Scientist: The target is the ribbon-helix-helix domain antitoxin of a Leptospira toxin-antitoxin system.

Target sequence: MNSNLKEIDAVTEQLKSVQLALDYFKEKQLKRESVSEAAVEFVEKASLVLDRAERSEITLSEDQRRKIKNNLLKIRASLVKNQE

Starting nanobody, numbered sequentially: EVQLVESGGGVVQPGGSLRLSCAASIFTFSFASMYWYRQAAGIERELIASILAGVRHNYVDSVKGRFTISRDNSENTMYLQMNSLRAEDTGLYYCAKGSLRRIPGSGRAKTVPDVWGQGTLVTVSS

Predicted complex (target, then binder):
């Protein structure tokens, strides 16, 4: 059925979008520029993907879930630090 | 589906306090960007406070030091504590939840308010 192929394509696009946001955050961090905007974008994209996986709207492996969640919590912590 | 319900509006005297609540039905509430807007009669809706990515608090200058945004993730509820209220604070107060929108021509996105409550009225009468 074509629905599985469309679902795989949608997951691939969402993971690429999350990876792009992660790369952008790391670029700002390496350049010692403000990370706040990049961090918000990453946390929002990552949380959306995790939420969809929890609702069974997409399928993620346990490794994918764990990696995204770990980065989400780490980068979210940078937003708390920047409020100081 | 996300639904937002505001409460806590009312009539207060200048210098008074109110606490607004925004109850949400979202599962990932703790990571969501949430906003408070207000709208006075004849004026466009104005952003006044936000919690970005569930943790970063922002305020417009006119409310800094008087208003405090907070959230209780166990109750899926955001609050706006409003102290030292002024007549200028009179208006309809809305909560909103952010959704990601693509930046045209870019692989990046930004969070913008997308889901809105119906509003709760705050009247500061002198």
């Amino acid at each position: 059925m074509n629905s599985n192929l469309k679902e795989i394509d949608a997951v691939t696009e969402q993971l690429k979008s999350v990876q792009l946001a992660l790369d952008y955050f790391k670029e700002k961090q390496l350049k010692r520029e403000s990370v706040s905007e990049a961090a918000v974008e990453f946390v929002e994209k990552a949380s959306l993907v995790l939420d969809r996986a929890e609702r069974s709207e997409i399928t993620l492996s346990e490794d994918q879930r764990r990696k995204i969640k770990n980065n989400l919590l780490k980068i979210r912590a940078s937003l708390v630090k920047n409020q100081e | 589906e996300v639904q937002l319900v505001e409460s806590g509006g009312g009539v207060v005297q200048p210098g008074g306090s109110l606490r607004l609540s925004c109850a949400a039905s979202i599962f990932t509430f703790s990571f969501a960007s949430m906003y408070w807007y207000r709208q006075a009669a004849g004026i466009e809706r104005e952003l006044i406070a936000s919690i970005l990515a569930g943790v970063r608090h922002n305020y417009v200058d006119s409310v800094k030091g008087r208003f405090t945004i907070s959230r209780d993730n166990s109750e899926n509820t955001m609050y706006l504590q409003m102290n030292s209220l002024r007549a200028e604070d009179t208006g309809l107060y809305y909560c909103a939840k952010g959704s990601l929108r693509r930046i045209p021509g870019s692989g990046r996105a930004k969070t913008v308010p997308d889901v809105w409550g119906q509003g709760t009225l705050v009247t500061v009468s002198s």

Colleague: All structures and binding effects here are computed estimates that experiments would have to confirm.

Scientist: The first round is F31→D + R108→Y. Binder F31, in CDR1, rests against target S47, L72 and R76. Binder R108, in CDR3, hydrogen-bonds to target Y24 and pairs with E41. What is the impact on binding strength?

Colleague: Predicted strength falls sharply, so the start remains our reference, the best design so far. No reliable pose emerges. Charging a partly hydrophobic contact and removing a salt bridge could both be costly.

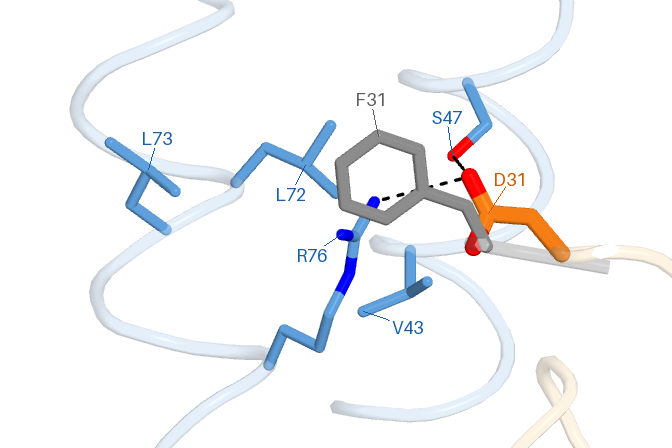
Binder F31→D near target S47, L72 and R76, with the old side chain gray, the new one orange and target residues blue. Here and below, any dashes link polar atoms that lie close in one sampled model; some don't hold up in repeat predictions, and the text doesn't count them.

Scientist: Binder A53, in CDR2, sits against target V40 and V43, with a backbone hydrogen bond to R76. Would A53→R make the binder better?

Colleague: Probably not; the prediction is far worse, with no dependable pose. Alanine seems to fit a tight, nonpolar spot between helices where a long, charged side chain has no room.

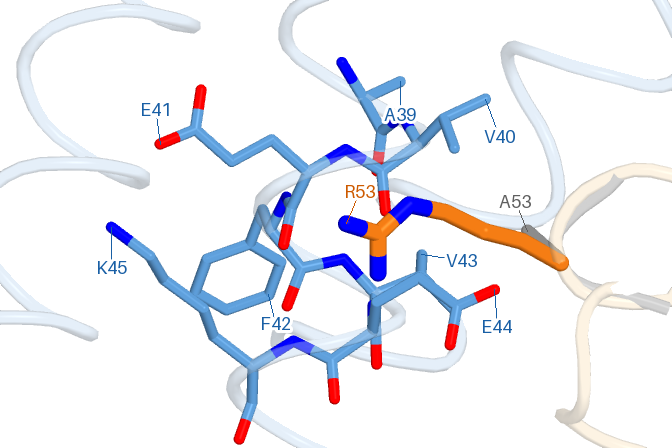
Binder A53→R, overlaid on the reference pose, near target V40, V43 and E44.

Scientist: Binder T28, in CDR1, touches target D51, while binder R56, in CDR2, hydrogen-bonds to target S36 and touches Q83. What would you expect from T28→V + R56→T?

Colleague: Expect weaker binding, likely. The variant's placement is uncertain. Losing threonine's hydroxyl or arginine's reach could be responsible, but the pair doesn't separate them.

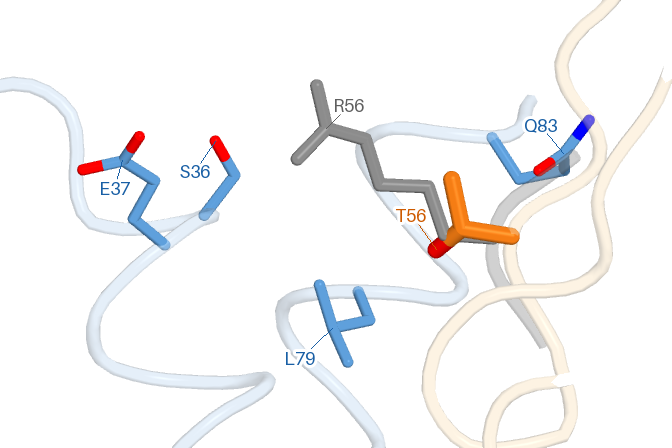
Binder R56→T near target S36, E37, L79 and Q83.

Scientist: Does binding get worse or better with F31→E + G54→D? Binder F31 lies against target S47, L72 and R76, and binder G54, in CDR2, just grazes that arginine.

Colleague: Much worse, the predictions suggest, and no convincing complex forms. Acids might seem suited to target R76, but burying them is expensive, and the glycine's position may leave little space for a side chain.

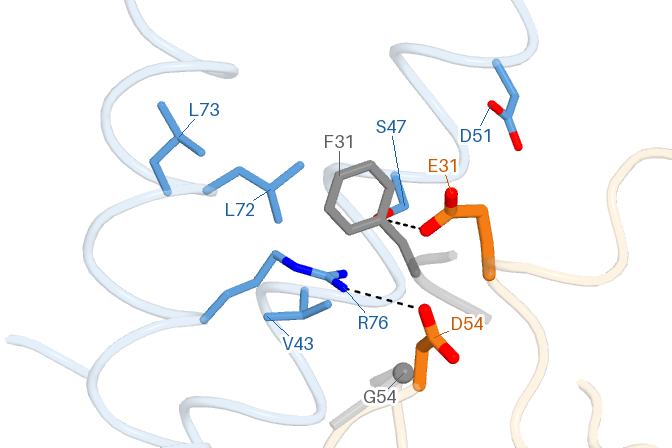
Binder F31→E + G54→D near target S47, D51, L72 and R76.

Scientist: Binder G107, in CDR3, makes a backbone hydrogen bond to target K45. How does G107→I affect binding strength?

Colleague: Predicted strength is essentially unaffected. Isoleucine keeps that bond and adds contact with target L20, apparently too little to matter. It isn't carried forward.

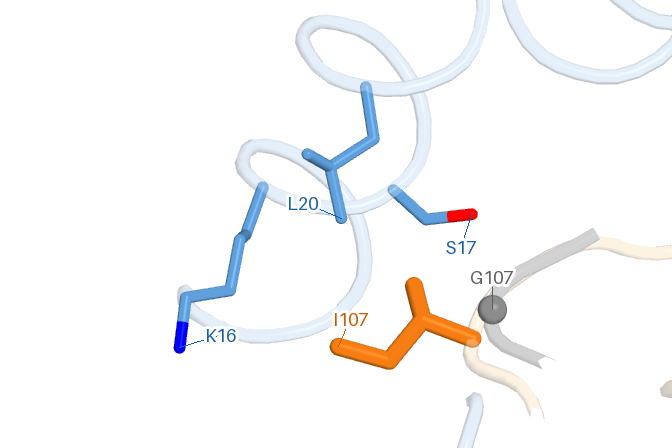
Binder G107→I near target K16, S17 and L20.

Scientist: Binder T111, also in CDR3, leans on target E44. Would T111→Y be an improvement?

Colleague: Probably not; modelled binding looks worse. There is no trustworthy pose to inspect, but a large ring may crowd the helix where threonine fits.

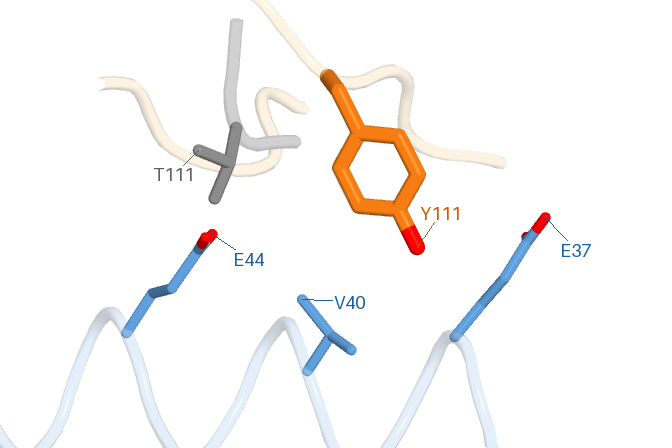
Binder T111→Y near target E37, V40 and E44.

Scientist: What should I expect from R56→S + T111→R? Binder R56 reaches target S36 and Q83, and binder T111 meets target E44.

Colleague: Expect weaker binding, probably, with the pose unresolved. Arginine could in principle pair with that glutamate, but its bulk, or the shortening at binder position 56, may outweigh any attraction.

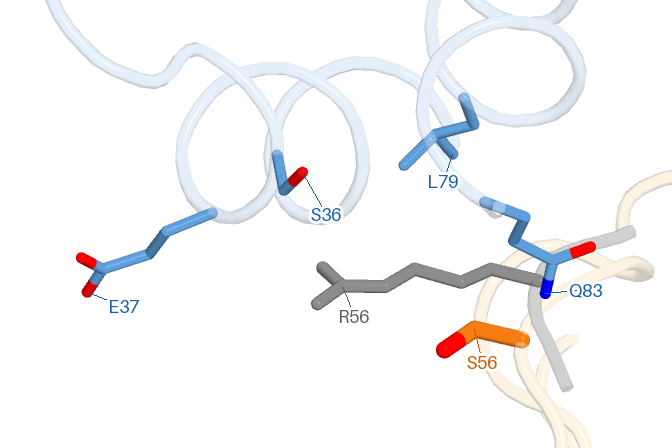
Binder R56→S near target S36, E37 and Q83.

Scientist: Binder L52, in CDR2, contacts target V40. Is binding worse or better with L52→W?

Colleague: Most likely neither, by the prediction. Tryptophan rests on the same valine, so extra hydrophobic bulk seems to buy nothing. The reference keeps leucine.

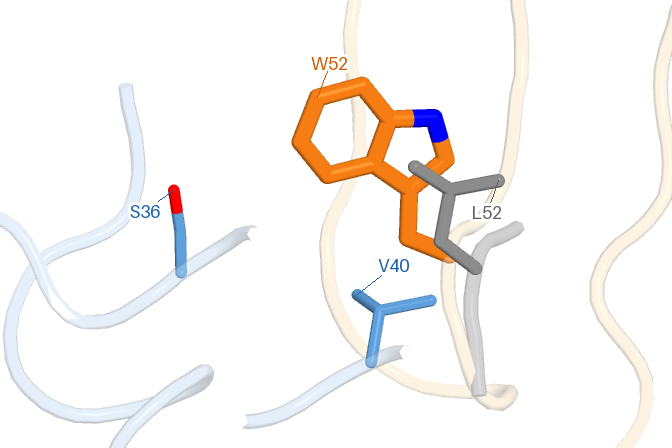
Binder L52→W near target S36 and V40.

Scientist: Binder F31 touches target S47, L72 and R76, and binder L100, in CDR3, lies along target E44 and K45. What does F31→L + L100→I do to binding strength?

Colleague: Computed strength drops steeply, and the binder has no settled placement. Both replacements stay hydrophobic, which suggests that shape matters: leucine may not fill the ring's space, or isoleucine's branching near the backbone may fit poorly.

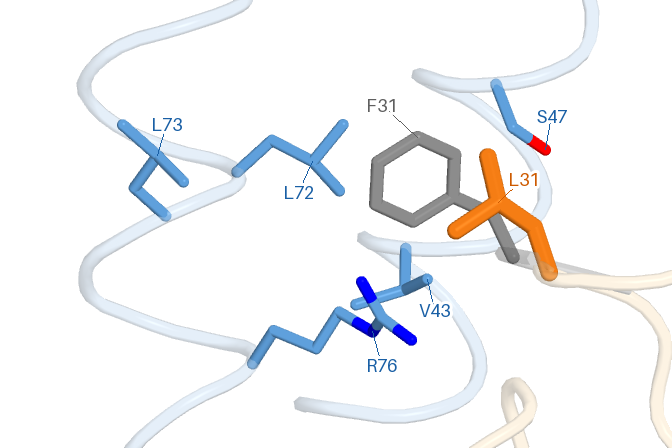
Binder F31→L near target V43, L72, L73 and R76.

Scientist: Binder V55, in CDR2, nestles against target R76, L79 and V80, with a backbone hydrogen bond to Q83. Binder R108 engages target Y24 and E41. Would V55→F + R108→K help?

Colleague: Probably not; it is predicted to be far worse, without a credible pose. Phenylalanine may overfill valine's site, while lysine keeps the charge but lacks arginine's flat hydrogen-bonding group. Either could contribute.

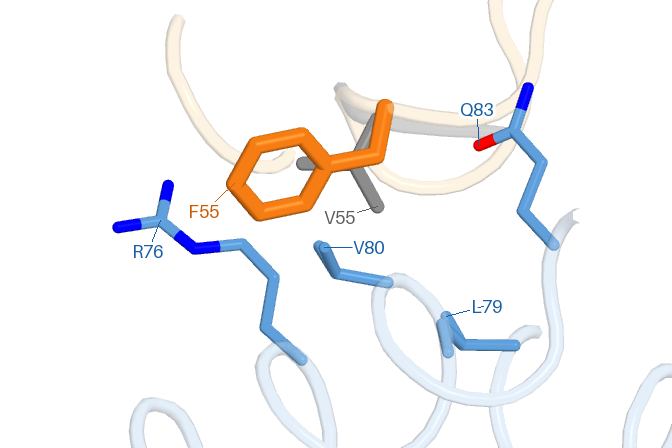
Binder V55→F near target R76, L79, V80 and Q83.

Scientist: Binder H57, in CDR2, has a backbone hydrogen bond to target Q83. What would you expect if H57→D were tested?

Colleague: Expect roughly unchanged binding. Aspartate touches and hydrogen-bonds to target Q83, but binder V55 loses its backbone bond to that residue, perhaps an even trade.

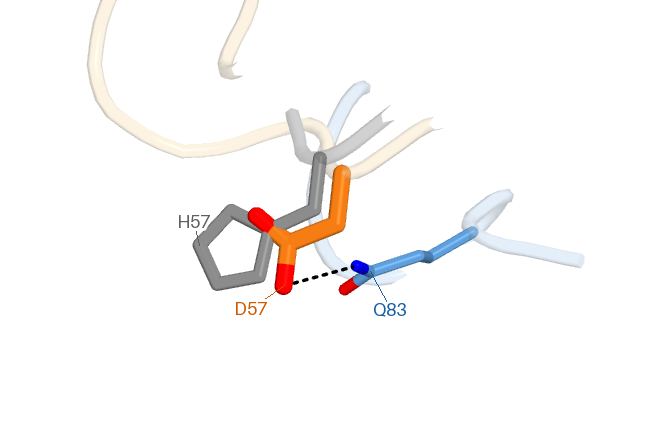
Binder H57→D beside target Q83.

Scientist: And with H57→N, replacing that same histidine at target Q83, does binding get worse or better?

Colleague: Most likely neither, as modelled. Asparagine only brushes target Q83, binder V55 again loses its bond there, and binder R71 comes near the similarly charged target R76. These changes don't explain the level result. The start is still the reference.

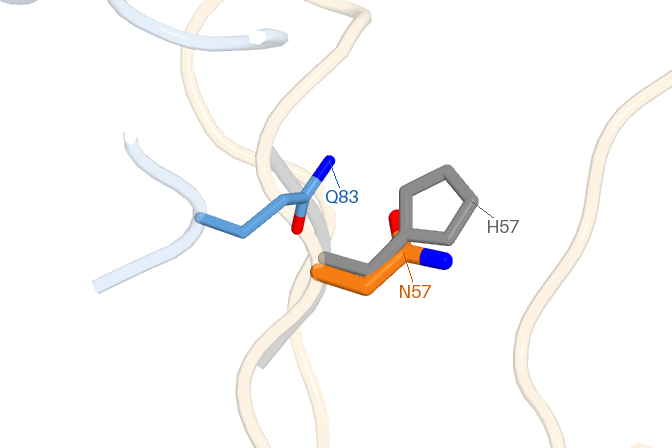
Binder H57→N beside target Q83.

Scientist: Binder F27, in CDR1, has no consistent contact with the target. What is the impact of F27→N?

Colleague: Predicted binding strength increases, and this variant becomes the reference. Asparagine only skims target D51 and R55. A polar residue may suit that charged neighbourhood, but such faint contacts don't really account for the gain.

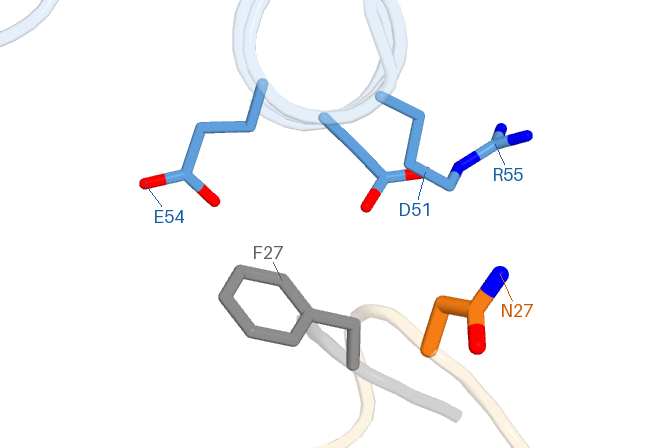
Binder F27→N near target D51, E54 and R55.

Scientist: With binder N27 in place, would L52→R make the design better? The leucine still sits on target V40.

Colleague: Probably, yes; predicted binding improves, and R52 joins the reference. Arginine keeps the contact with target V40 and forms salt bridges with E37 and E44. Since tryptophan makes no difference at this position, charge seems more useful than size. The pose also shifts: binder V2 meets target R55, and binder N27 hydrogen-bonds to target D51. Meanwhile binder S33 loses its backbone bond to target E44, and binder R56 leaves target L79.

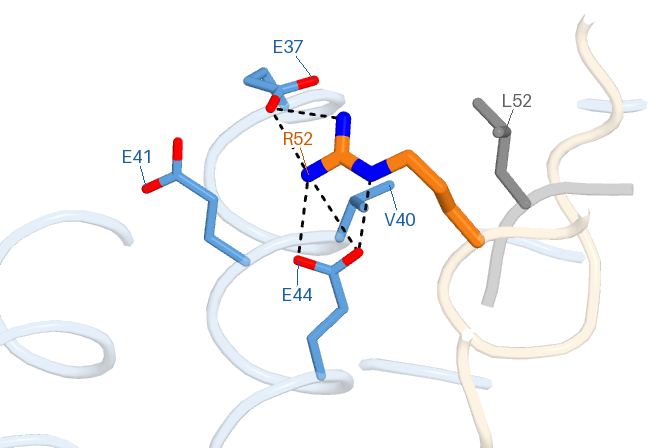
Binder L52→R near target E37, V40, E41 and E44.

Scientist: Binder N27 now hydrogen-bonds to target D51 and touches E54, while binder G98, in CDR3, hardly reaches target L48. What would you expect from N27→F + G98→N?

Colleague: Expect stronger binding, probably, and both replacements enter the reference. Binder F27 keeps the backbone bond to target D51 and lies against E54 and R55, while binder N98 settles onto target L48. The shifted pose may give phenylalanine a surface it lacks in the starting design, and asparagine may fill a gap. Neither can be credited alone.

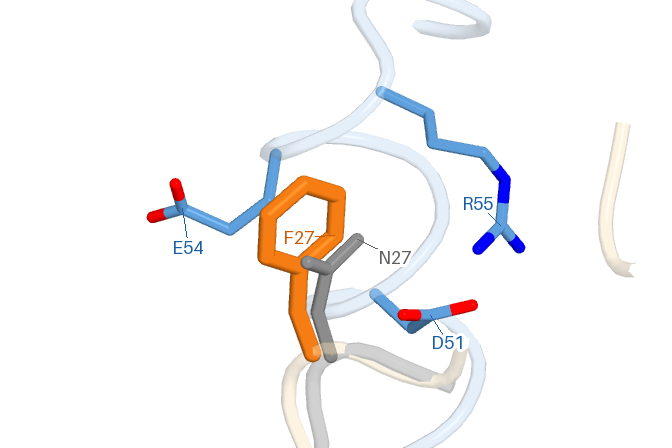
Binder N27→F near target D51, E54 and R55.

Scientist: In this reference, binder R56 forms a salt bridge with target E37, and binder T111 lightly touches target E44, K45 and L48. Is R56→T + T111→Y worse or better?

Colleague: Far worse, most likely, and the prediction offers no firm pose. Threonine cannot keep the salt bridge, and the tyrosine is already unfavorable by itself in the starting design, so both may hurt.

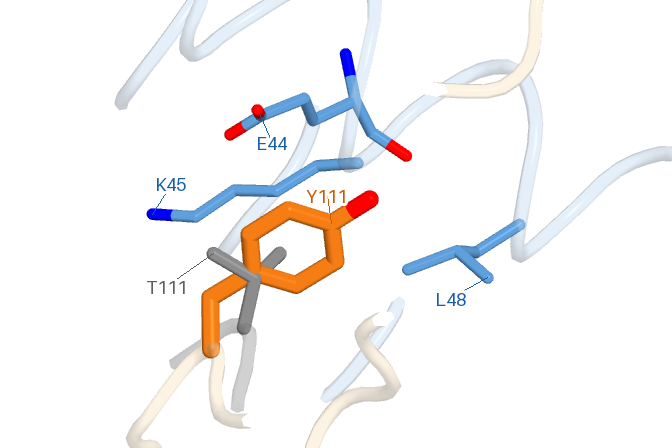
Binder T111→Y, overlaid on the reference pose, near target E44, K45 and L48.

Scientist: Binder Y35, in CDR1, grazes target E44, and binder L100 now rests on target Q14 and L48. How does Y35→F + L100→F affect binding strength?

Colleague: Computed strength is about the same, so the reference stands. Binder F35 has no lasting contact, while F100 spreads over target Q14, K45, L48 and V49. Binder T111 also presses against target K45 and L48. There seems to be room for a ring, though the added contacts bring no net gain in this pair.

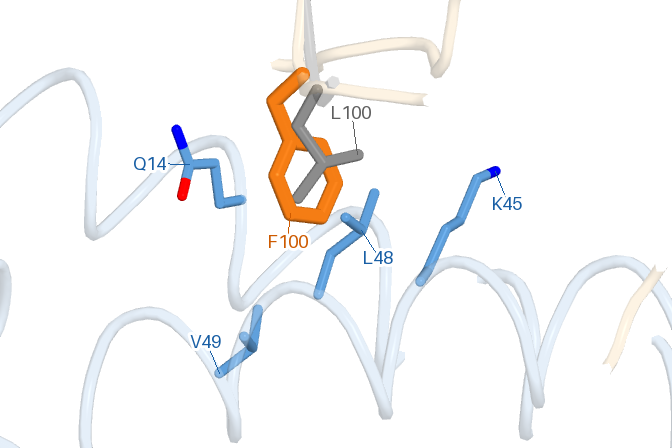
Binder L100→F near target Q14, K45, L48 and V49.

Scientist: Would T111→R alone improve the binder? The reference's threonine makes only glancing contact with target E44, K45 and L48.

Colleague: Probably not; predicted binding is much worse, and the pose is uncertain. Both arginine and tyrosine fare badly here, which points to limited space. Repulsion from target K45 might add to arginine's cost.

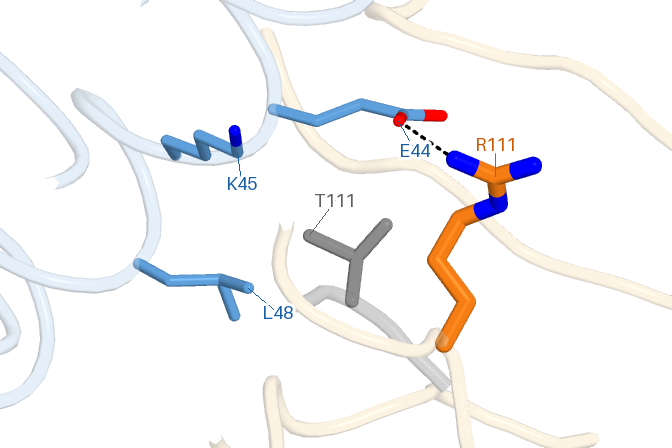
Binder T111→R near target E44, K45 and L48.

Scientist: Which design ranks best overall?

Colleague: The one carrying L52→R + G98→N, with position 27 back at phenylalanine. It is predicted to bind far better than the start, with a confidently modelled interface.

Its sequence: EVQLVESGGGVVQPGGSLRLSCAASIFTFSFASMYWYRQAAGIERELIASIRAGVRHNYVDSVKGRFTISRDNSENTMYLQMNSLRAEDTGLYYCAKNSLRRIPGSGRAKTVPDVWGQGTLVTVSS

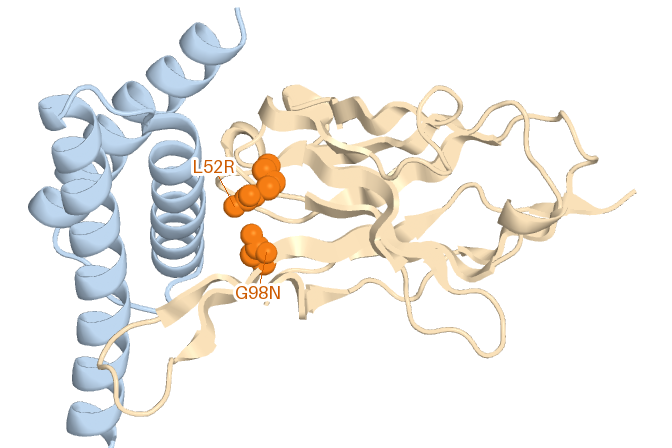
The whole final complex, with the target pale blue, the binder pale orange and the changed side chains, R52 and N98, as orange spheres.

Scientist: So what does this target want from a binder?

Colleague: The predictions favor snug nonpolar contacts on its helices, flanked by positive charges facing its glutamates. Binder F31 sits among target V43, L72, L73 and R76. The small binder A53 fits against target V40 and V43, and binder V55 covers target R76 and L79. Binder S30 and A53 also make backbone hydrogen bonds to target R76.

For charge, the clearest case is binder R52, which spans target E37 and E44 while touching V40. Binder R56 and R102 add salt bridges to target E37 and E13, respectively, and binder S33 offers a hydrogen bond to target E44. With R52 present, the predictions also favor binder F27 against target E54 and R55, together with binder N98 on target L48.

They disfavor arginine at binder position 53 and large side chains at 111. Keeping binder F31, V55 and R56 looks prudent, although the evidence comes only from paired replacements. Binder positions 57 and 107 tolerate the replacements tried, and extra hydrophobic bulk at 52 or 107 brings no predicted benefit.